Computed mutation series for an antibody Fv against an Lrp/AsnC ligand binding domain-containing protein from Paracoccaceae

The target is an Lrp/AsnC ligand binding domain-containing protein from Paracoccaceae; the sequence shown may be one domain of it.

Target sequence: MTNLVFVQLRCRPGTTYKVAEQILLKEVHSELYSTSGDYDLIMKLYVPEGEDTGKFINGILADVTELERSLTTMTFKAF

Starting Fv, heavy chain (H:) and light chain (L:), each numbered sequentially: VH: DVKLQESGGGSVKLGGSLKLSCVVSGFTFSEHFMSWVRQTPEKRLELVAVITFLLNQTYYPDNVKGRFTISRDNAENTLYLQMSSLKSEDTALYYCARGDQFQPGFAYWGQGTSVTVSS VL: DIQLTQSPASLAVSLGQRATISCRASQSVSLASYNLLHWYQHKPGQPPKLLIKYASTLVSGVPARFSGSGSGTDFTLNIHPVEEEDTATYYCQHSYKLPYTFGGGTKLEIK

Nothing here was tested at the bench: the structures and every effect on binding are model predictions.

1. Swapping in H:Leu54Met/L:Ser95Phe is predicted to leave a weaker binder of the target than the parent, here the starting Fv. In the parent, H:Leu54 (CDR-H2) packs against target Tyr17 and Glu21 and makes a backbone hydrogen bond to Glu21, while L:Ser95 (CDR-L3) hydrogen-bonds to target Glu27. The model does not place the variant reliably, so its contacts cannot be read. Phe cannot replace the hydrogen bond of Ser95, which may contribute. The parent is retained.

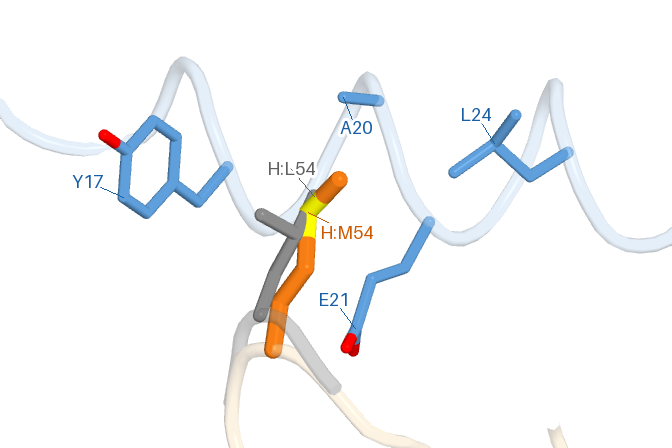
Close-up of H:Leu54Met, with the old side chain in gray, the new one in orange and target Tyr17, Ala20, Glu21 and Leu24 in blue. In every panel, a dashed line is a polar contact in that particular model; only those that persist from model to model count as bonds in the text.

2. Variant H:Gln103Asn/L:Leu36Arg: predicted target affinity versus the parent, higher. H:Gln103 (CDR-H3) packs on target Glu27, a contact that Asn103 does not steadily keep. L:Leu36 (CDR-L1) only grazes target Lys26 and Glu27, whereas Arg36 hydrogen-bonds to the backbone of Leu25 and Lys26 and packs on Lys26. The hydrogen bond from L:Ser95 to Glu27 disappears. The polar reach of Arg plausibly outweighs these losses, though the pair is not separated. Both mutations enter the new parent.

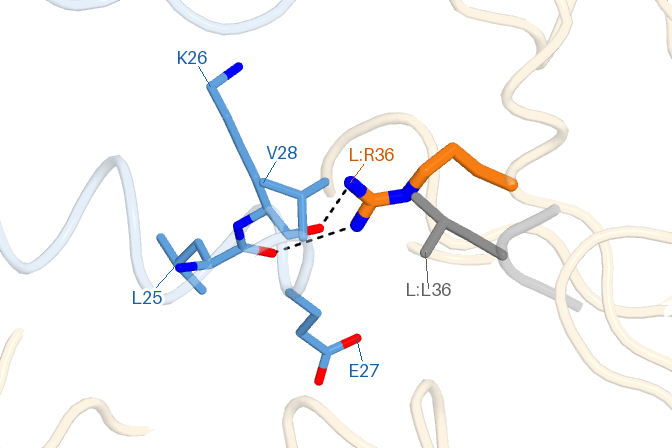
Close-up of L:Leu36Arg (old gray, new orange) with target Leu25, Lys26, Glu27 and Val28 in blue.

3. If H:Phe33Val/H:Leu54Tyr/L:Tyr100Asn is introduced, the predicted verdict for binding is severe impairment. In the parent, H:Phe33 (CDR-H1) packs on target Leu24 and Leu25, H:Leu54 packs on Glu21 and Leu24 with a backbone hydrogen bond to Glu21, and L:Tyr100 (CDR-L3) lies at the margin of Leu25. The variant has no dependable modelled pose. Shrinking Phe33 probably costs apolar contact with the two leucines, but the three changes cannot be told apart. The parent stands.

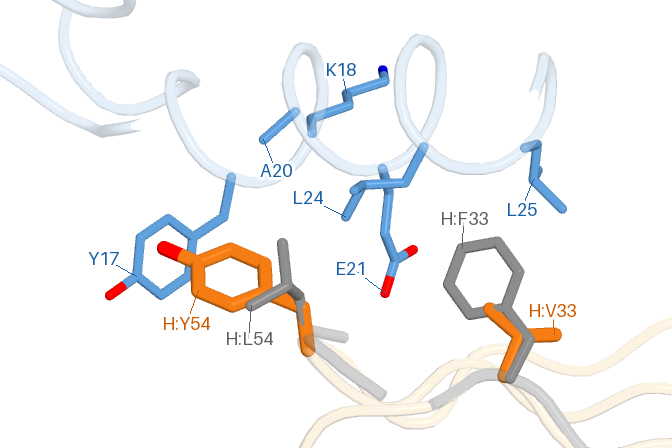
Close-up of H:Leu54Tyr and H:Phe33Val, the variant laid onto the earlier design's pose, with target Tyr17, Lys18, Ala20, Glu21, Leu24 and Leu25 in blue.

4. Entry: H:Leu54Val/L:Tyr54Pro, modelled binder against the target, a regression from the parent. H:Val54 keeps the backbone hydrogen bond to target Glu21 and packs on Tyr17 and Glu21, but no longer on Leu24. L:Tyr54 (CDR-L2) hydrogen-bonds to the backbone of target Glu27; Pro54 has no steady target contact. Pro lacks a polar side chain to replace that bond, a likely part of the loss, although the smaller Val54 may share in it. Neither mutation is kept.

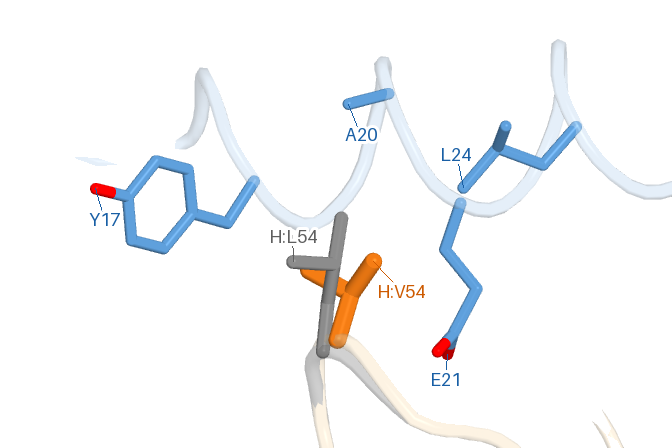
Close-up of H:Leu54Val (old gray, new orange) with target Tyr17, Ala20, Glu21 and Leu24 in blue.

5. Basically, H:Phe102Arg/L:Leu31Tyr/L:Ser33Trp pushes predicted binding upward. H:Phe102 (CDR-H3) has no steady contact in the parent, and Arg102 merely brushes target Leu24. In CDR-L1, Leu31 packs on target Gly59 and Ile60; Tyr31 instead packs on Lys26 and Val28 and hydrogen-bonds to Lys26. Ser33 packs on and hydrogen-bonds to Glu51; Trp33 keeps a hydrogen bond there and also packs on Pro48 and Phe56. The aromatic residues may help by adding surface while staying polar enough to bond. All three mutations are carried forward.

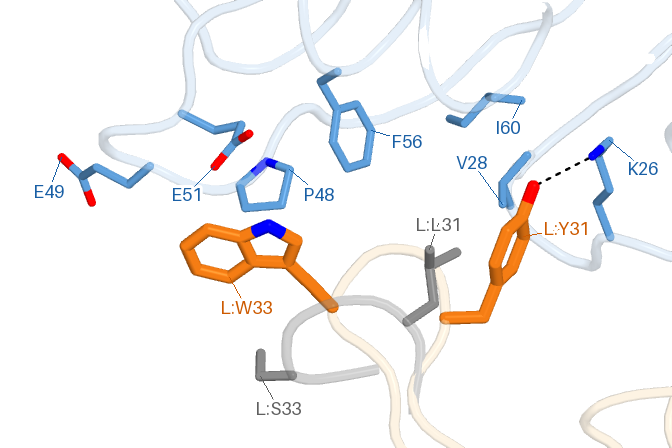
Close-up of L:Leu31Tyr and L:Ser33Trp, the old binder laid onto the new pose, with target Lys26, Val28, Pro48, Glu49, Glu51, Phe56 and Ile60 in blue.

6. Swapping in H:Gln57Thr is predicted to leave a stronger binder of the target. H:Gln57 (CDR-H2) hardly meets target Glu21, while Thr57 hydrogen-bonds to it. Nearby, H:Leu54 gains packing on Ala20 but gives up its backbone hydrogen bond to Glu21. As the only change, Thr57 accounts for the predicted gain, probably because its small hydroxyl side chain suits the acidic Glu21. It joins the parent.

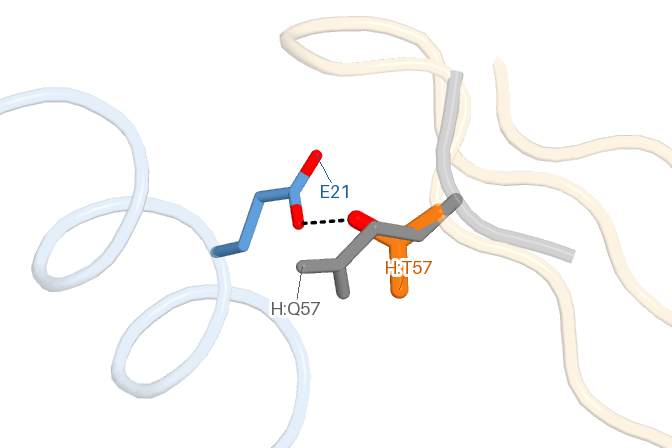
Close-up of H:Gln57Thr (old gray, new orange) with target Glu21 in blue.

7. Variant H:Phe53Tyr/L:Trp33Leu: predicted target affinity versus the parent, similar. H:Phe53 (CDR-H2) packs on target Leu24, and Tyr53 does the same. L:Trp33 packs on Pro48, Glu51 and Phe56 and hydrogen-bonds to Glu51; Leu33 keeps the packing and loses the bond. H:Leu54 also regains Leu24. The preserved apolar contact may offset the missing hydrogen bond. With no gain, the parent keeps Phe53 and Trp33.

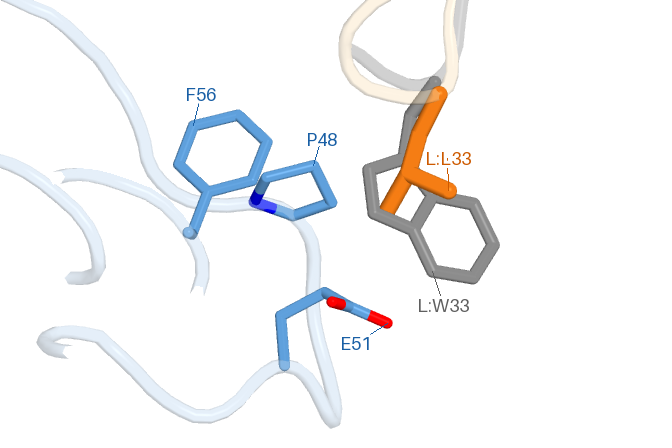
Close-up of L:Trp33Leu (old gray, new orange) with target Pro48, Glu51 and Phe56 in blue.

8. If H:Leu54Glu/L:Tyr54Arg is introduced, the predicted verdict for binding is severe impairment. H:Leu54 packs on target Tyr17, Ala20 and Glu21 in the parent, and L:Tyr54 hydrogen-bonds to Glu27. The variant cannot be placed with confidence. Glu at H:54 would set a negative charge beside the negative Glu21, a plausible source of repulsion, but the share due to L:Arg54 is unknown. The parent is unchanged.

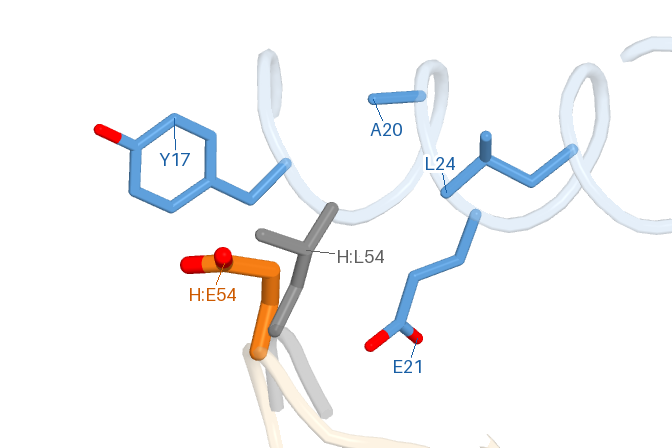
Close-up of H:Leu54Glu (old gray, new orange) with target Tyr17, Ala20, Glu21 and Leu24 in blue.

9. Entry: H:Pro104Phe/L:Tyr31Ser/L:Arg36Asn, modelled binder against the target, a large regression from the parent. H:Phe104 (CDR-H3) still packs on target Leu25, as Pro104 does. L:Ser31 loses Tyr31's packing on Lys26 and Val28 and its hydrogen bond to Lys26. L:Asn36 only skims Glu27, without Arg36's hydrogen bond to the backbone of Lys26. L:Trp33 also loses Glu51. The shorter light-chain residues probably fail to reach, though no single change can be blamed. The parent remains.

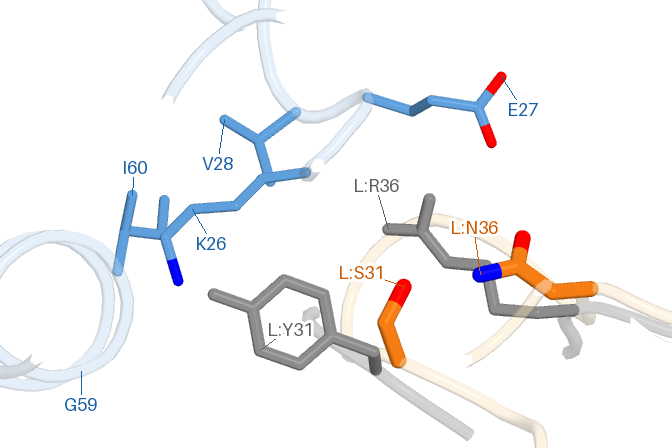
Close-up of L:Tyr31Ser and L:Arg36Asn (old gray, new orange) with target Lys26, Glu27, Val28, Gly59 and Ile60 in blue.

10. Basically, H:Asn103Met/L:Arg36Trp pushes predicted binding sharply downward. H:Asn103 both packs on and hydrogen-bonds to target Glu27; Met103 only packs. L:Arg36 hydrogen-bonds to the backbone of Lys26, while Trp36 trades this for packing on Lys26, Glu27 and Val28. Added contact surface does not rescue the variant, which suggests that the lost polar bonds matter, whichever counts more. Asn103 and Arg36 stay in the parent.

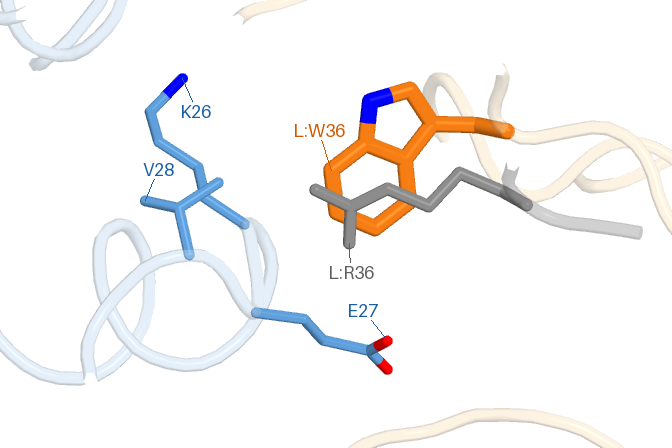
Close-up of L:Arg36Trp (old gray, new orange) with target Lys26, Glu27 and Val28 in blue.

11. Swapping in H:Ala107Tyr is predicted to leave a weaker binder of the target. Neither Ala107 nor Tyr107 (CDR-H3) steadily touches the target, but H:Pro104 in the same loop loses its packing on target Leu25. The much larger Tyr may disturb the loop from within; the contacts show only the indirect loss. The parent keeps Ala107.

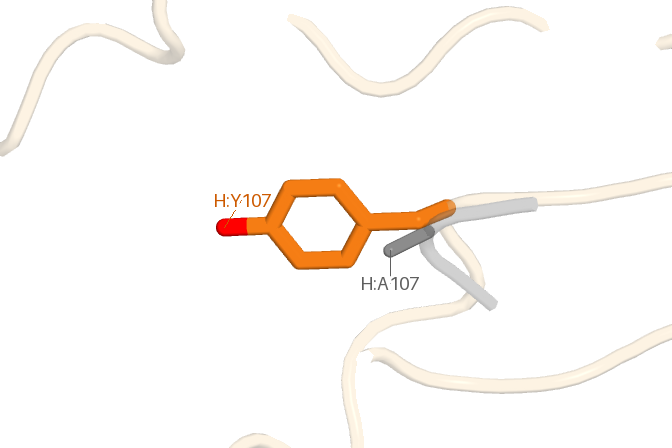
Close-up of H:Ala107Tyr (old gray, new orange), with no target residue near enough to be drawn.

12. Variant H:Tyr59Trp/L:Trp33Val: predicted target affinity versus the parent, lower. H:Tyr59 (CDR-H2) scarcely reaches target Leu25, and Trp59 has no steady contact. L:Val33 retains packing on Pro48 but loses Glu51 and Phe56. L:Tyr31 moves as well, exchanging Lys26 and Val28 for Phe56 and Gly59. Val is small and apolar, so it probably cannot replace Trp33's contacts, but the two mutations remain entangled. Neither is adopted.

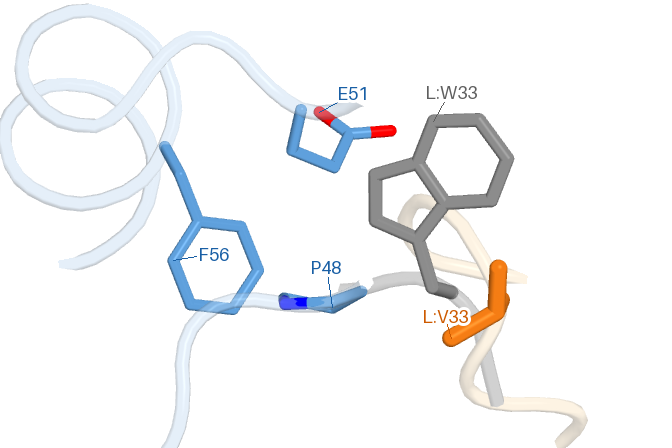
Close-up of L:Trp33Val (old gray, new orange) with target Pro48, Glu51 and Phe56 in blue.

13. If H:Asn103Glu/L:Tyr31Ser is introduced, the predicted verdict for binding is severe impairment. H:Glu103 still packs on target Glu27 but loses Asn103's hydrogen bond. L:Ser31 has no steady contact, so Tyr31's packing on Lys26 and Val28 and its bond to Lys26 are gone; L:Trp33 also releases Glu51. Like charges at H:Glu103 and target Glu27 plausibly add to the loss of Tyr31, in unknown proportion. The parent persists.

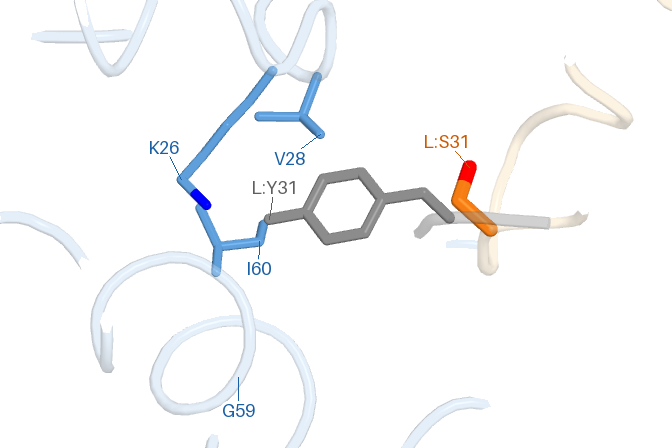
Close-up of L:Tyr31Ser (old gray, new orange) with target Lys26, Val28, Gly59 and Ile60 in blue.

14. Entry: L:Ser30Glu/L:Trp33Ser, modelled binder against the target, an improvement on the parent. Position L:30 (CDR-L1) has no steady target contact before or after. L:Ser33 keeps packing on Pro48 and the hydrogen bond to Glu51, while giving up Trp33's packing on Glu51 and Phe56. Fewer contacts accompany a better prediction, so the contacts do not explain the gain. Both mutations are carried forward, returning position L:33 to its starting residue.

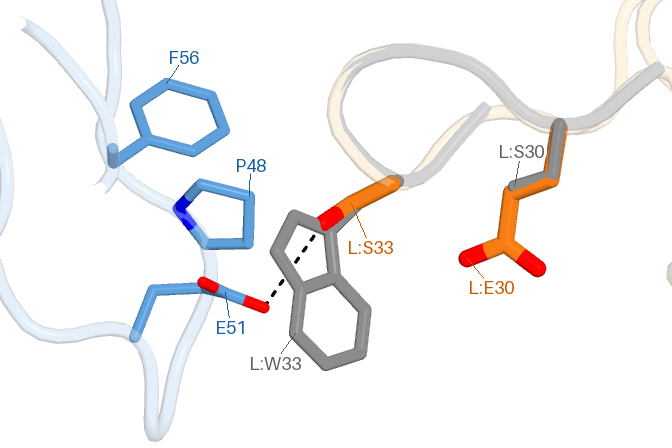
Close-up of L:Trp33Ser and L:Ser30Glu (old gray, new orange) with target Pro48, Glu51 and Phe56 in blue.

15. Basically, L:Arg36Leu pushes predicted binding sharply downward. Arg36 hydrogen-bonds to the backbone of target Lys26 and Glu27; Leu36 only grazes Lys26 and Val28. H:Asn103 also loses its packing on and hydrogen bond to Glu27, and H:Leu54 loses Ala20, while L:Tyr31 gains Ile60. This single change isolates the value of Arg36 in this parent, most likely because Leu cannot form hydrogen bonds through its side chain. Arg36 is retained.

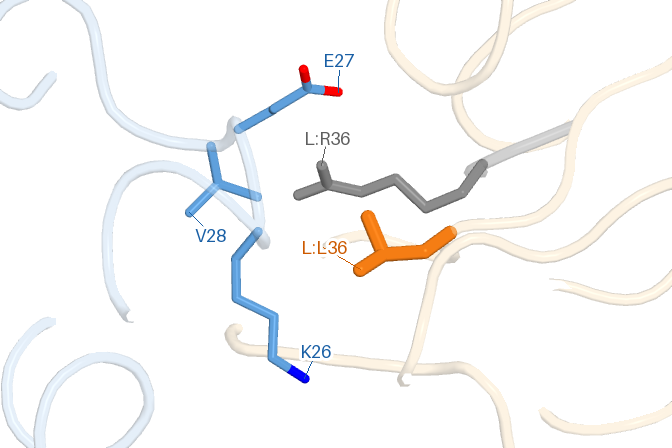
Close-up of L:Arg36Leu (old gray, new orange) with target Lys26, Glu27 and Val28 in blue.

16. Swapping in L:Tyr31Gln/L:Ala32Val is predicted to leave a much weaker binder of the target. L:Gln31 barely meets Lys26, where Tyr31 packs and hydrogen-bonds, and contact with Val28 is lost. L:Val32 (CDR-L1) extends Ala32's packing on target Phe56 to Val28 and Ile60. L:Arg36 loses its bond to the backbone of Glu27. Gln is polar but lacks an aromatic ring, which may be why it cannot stand in for Tyr; the effect of Val32 is unresolved. The parent holds.

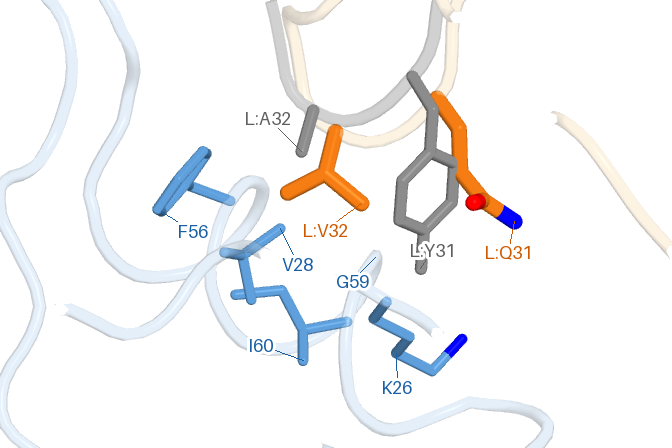
Close-up of L:Ala32Val and L:Tyr31Gln (old gray, new orange) with target Lys26, Val28, Phe56, Gly59 and Ile60 in blue.

17. Variant L:Tyr31Leu/L:Ser33Gly/L:Val59Glu: predicted target affinity versus the parent, much lower. L:Leu31 still packs on target Lys26 and Val28 but loses the hydrogen bond to Lys26. L:Gly33 has no side chain to keep Ser33's bond to Glu51, and only skims Pro48 and Phe56. Position L:59 (CDR-L2) has no steady contact either way. The two missing polar bonds are the likeliest cause, without a way to rank them. None of the three is kept.

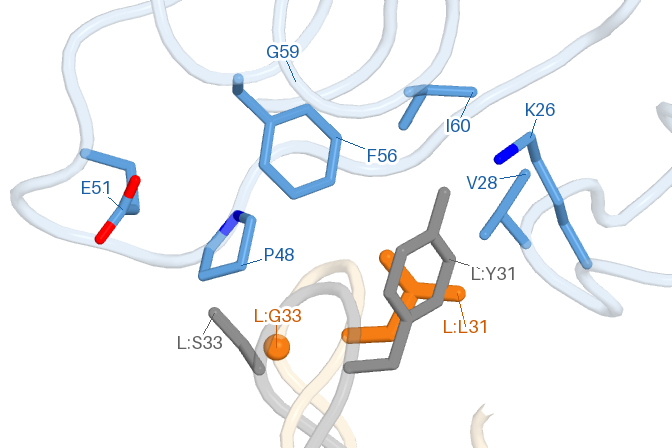
Close-up of L:Tyr31Leu and L:Ser33Gly (old gray, new orange) with target Lys26, Val28, Pro48, Glu51, Phe56, Gly59 and Ile60 in blue.

The overall best is therefore the parent from design 14, predicted to bind far better than the starting Fv. It differs from that Fv by H:Gln57Thr/H:Phe102Arg/H:Gln103Asn and L:Ser30Glu/L:Leu31Tyr/L:Leu36Arg.

Final Fv: VH: DVKLQESGGGSVKLGGSLKLSCVVSGFTFSEHFMSWVRQTPEKRLELVAVITFLLNTTYYPDNVKGRFTISRDNAENTLYLQMSSLKSEDTALYYCARGDQRNPGFAYWGQGTSVTVSS VL: DIQLTQSPASLAVSLGQRATISCRASQSVEYASYNRLHWYQHKPGQPPKLLIKYASTLVSGVPARFSGSGSGTDFTLNIHPVEEEDTATYYCQHSYKLPYTFGGGTKLEIK

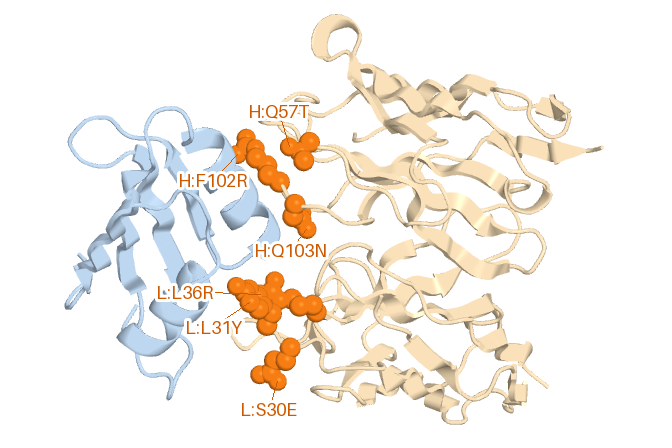
The whole final complex, with the target in pale blue, the binder in pale orange and the side chains that differ from the start as orange spheres.

For this target, the predictions favor an apolar heavy-chain patch ringed by specific polar contacts. H:Phe33, H:Phe53 and H:Pro104 cover target Leu24 and Leu25, and H:Leu54 and H:Leu55 sit by Tyr17 and Glu21. At H:54, Met, Val, Tyr and Glu all appear in weaker designs, always alongside other mutations, so Leu is the cautious choice. Small hydroxyl residues suit Glu21: H:Thr52 bonds to it throughout, and H:Thr57 has support from a single change.

Around target Lys26 and Glu27, the clearest requirement is L:Arg36, since Leu alone in its place costs much of the predicted binding; Asn and Trp also fare badly, in combinations. L:31 favors Tyr, which joins an aromatic ring to a polar group, over Ser, Gln or Leu, though none of these was tried alone. H:103 favors Asn over Met or Glu, with the same reservation, and L:Tyr54 is best left in place. L:33 is more tolerant: Ser, Trp and Leu all occur in competitive designs, while Val and Gly occur only in weaker ones.

The predictions advise against acidic side chains facing Glu21 or Glu27, against trading the polar bonds at L:36 for apolar bulk, and against a large residue at H:107, which harms predicted binding without touching the target. The benefits of H:Arg102 and L:Glu30 remain unproven, because each arrived with other mutations and makes little or no contact.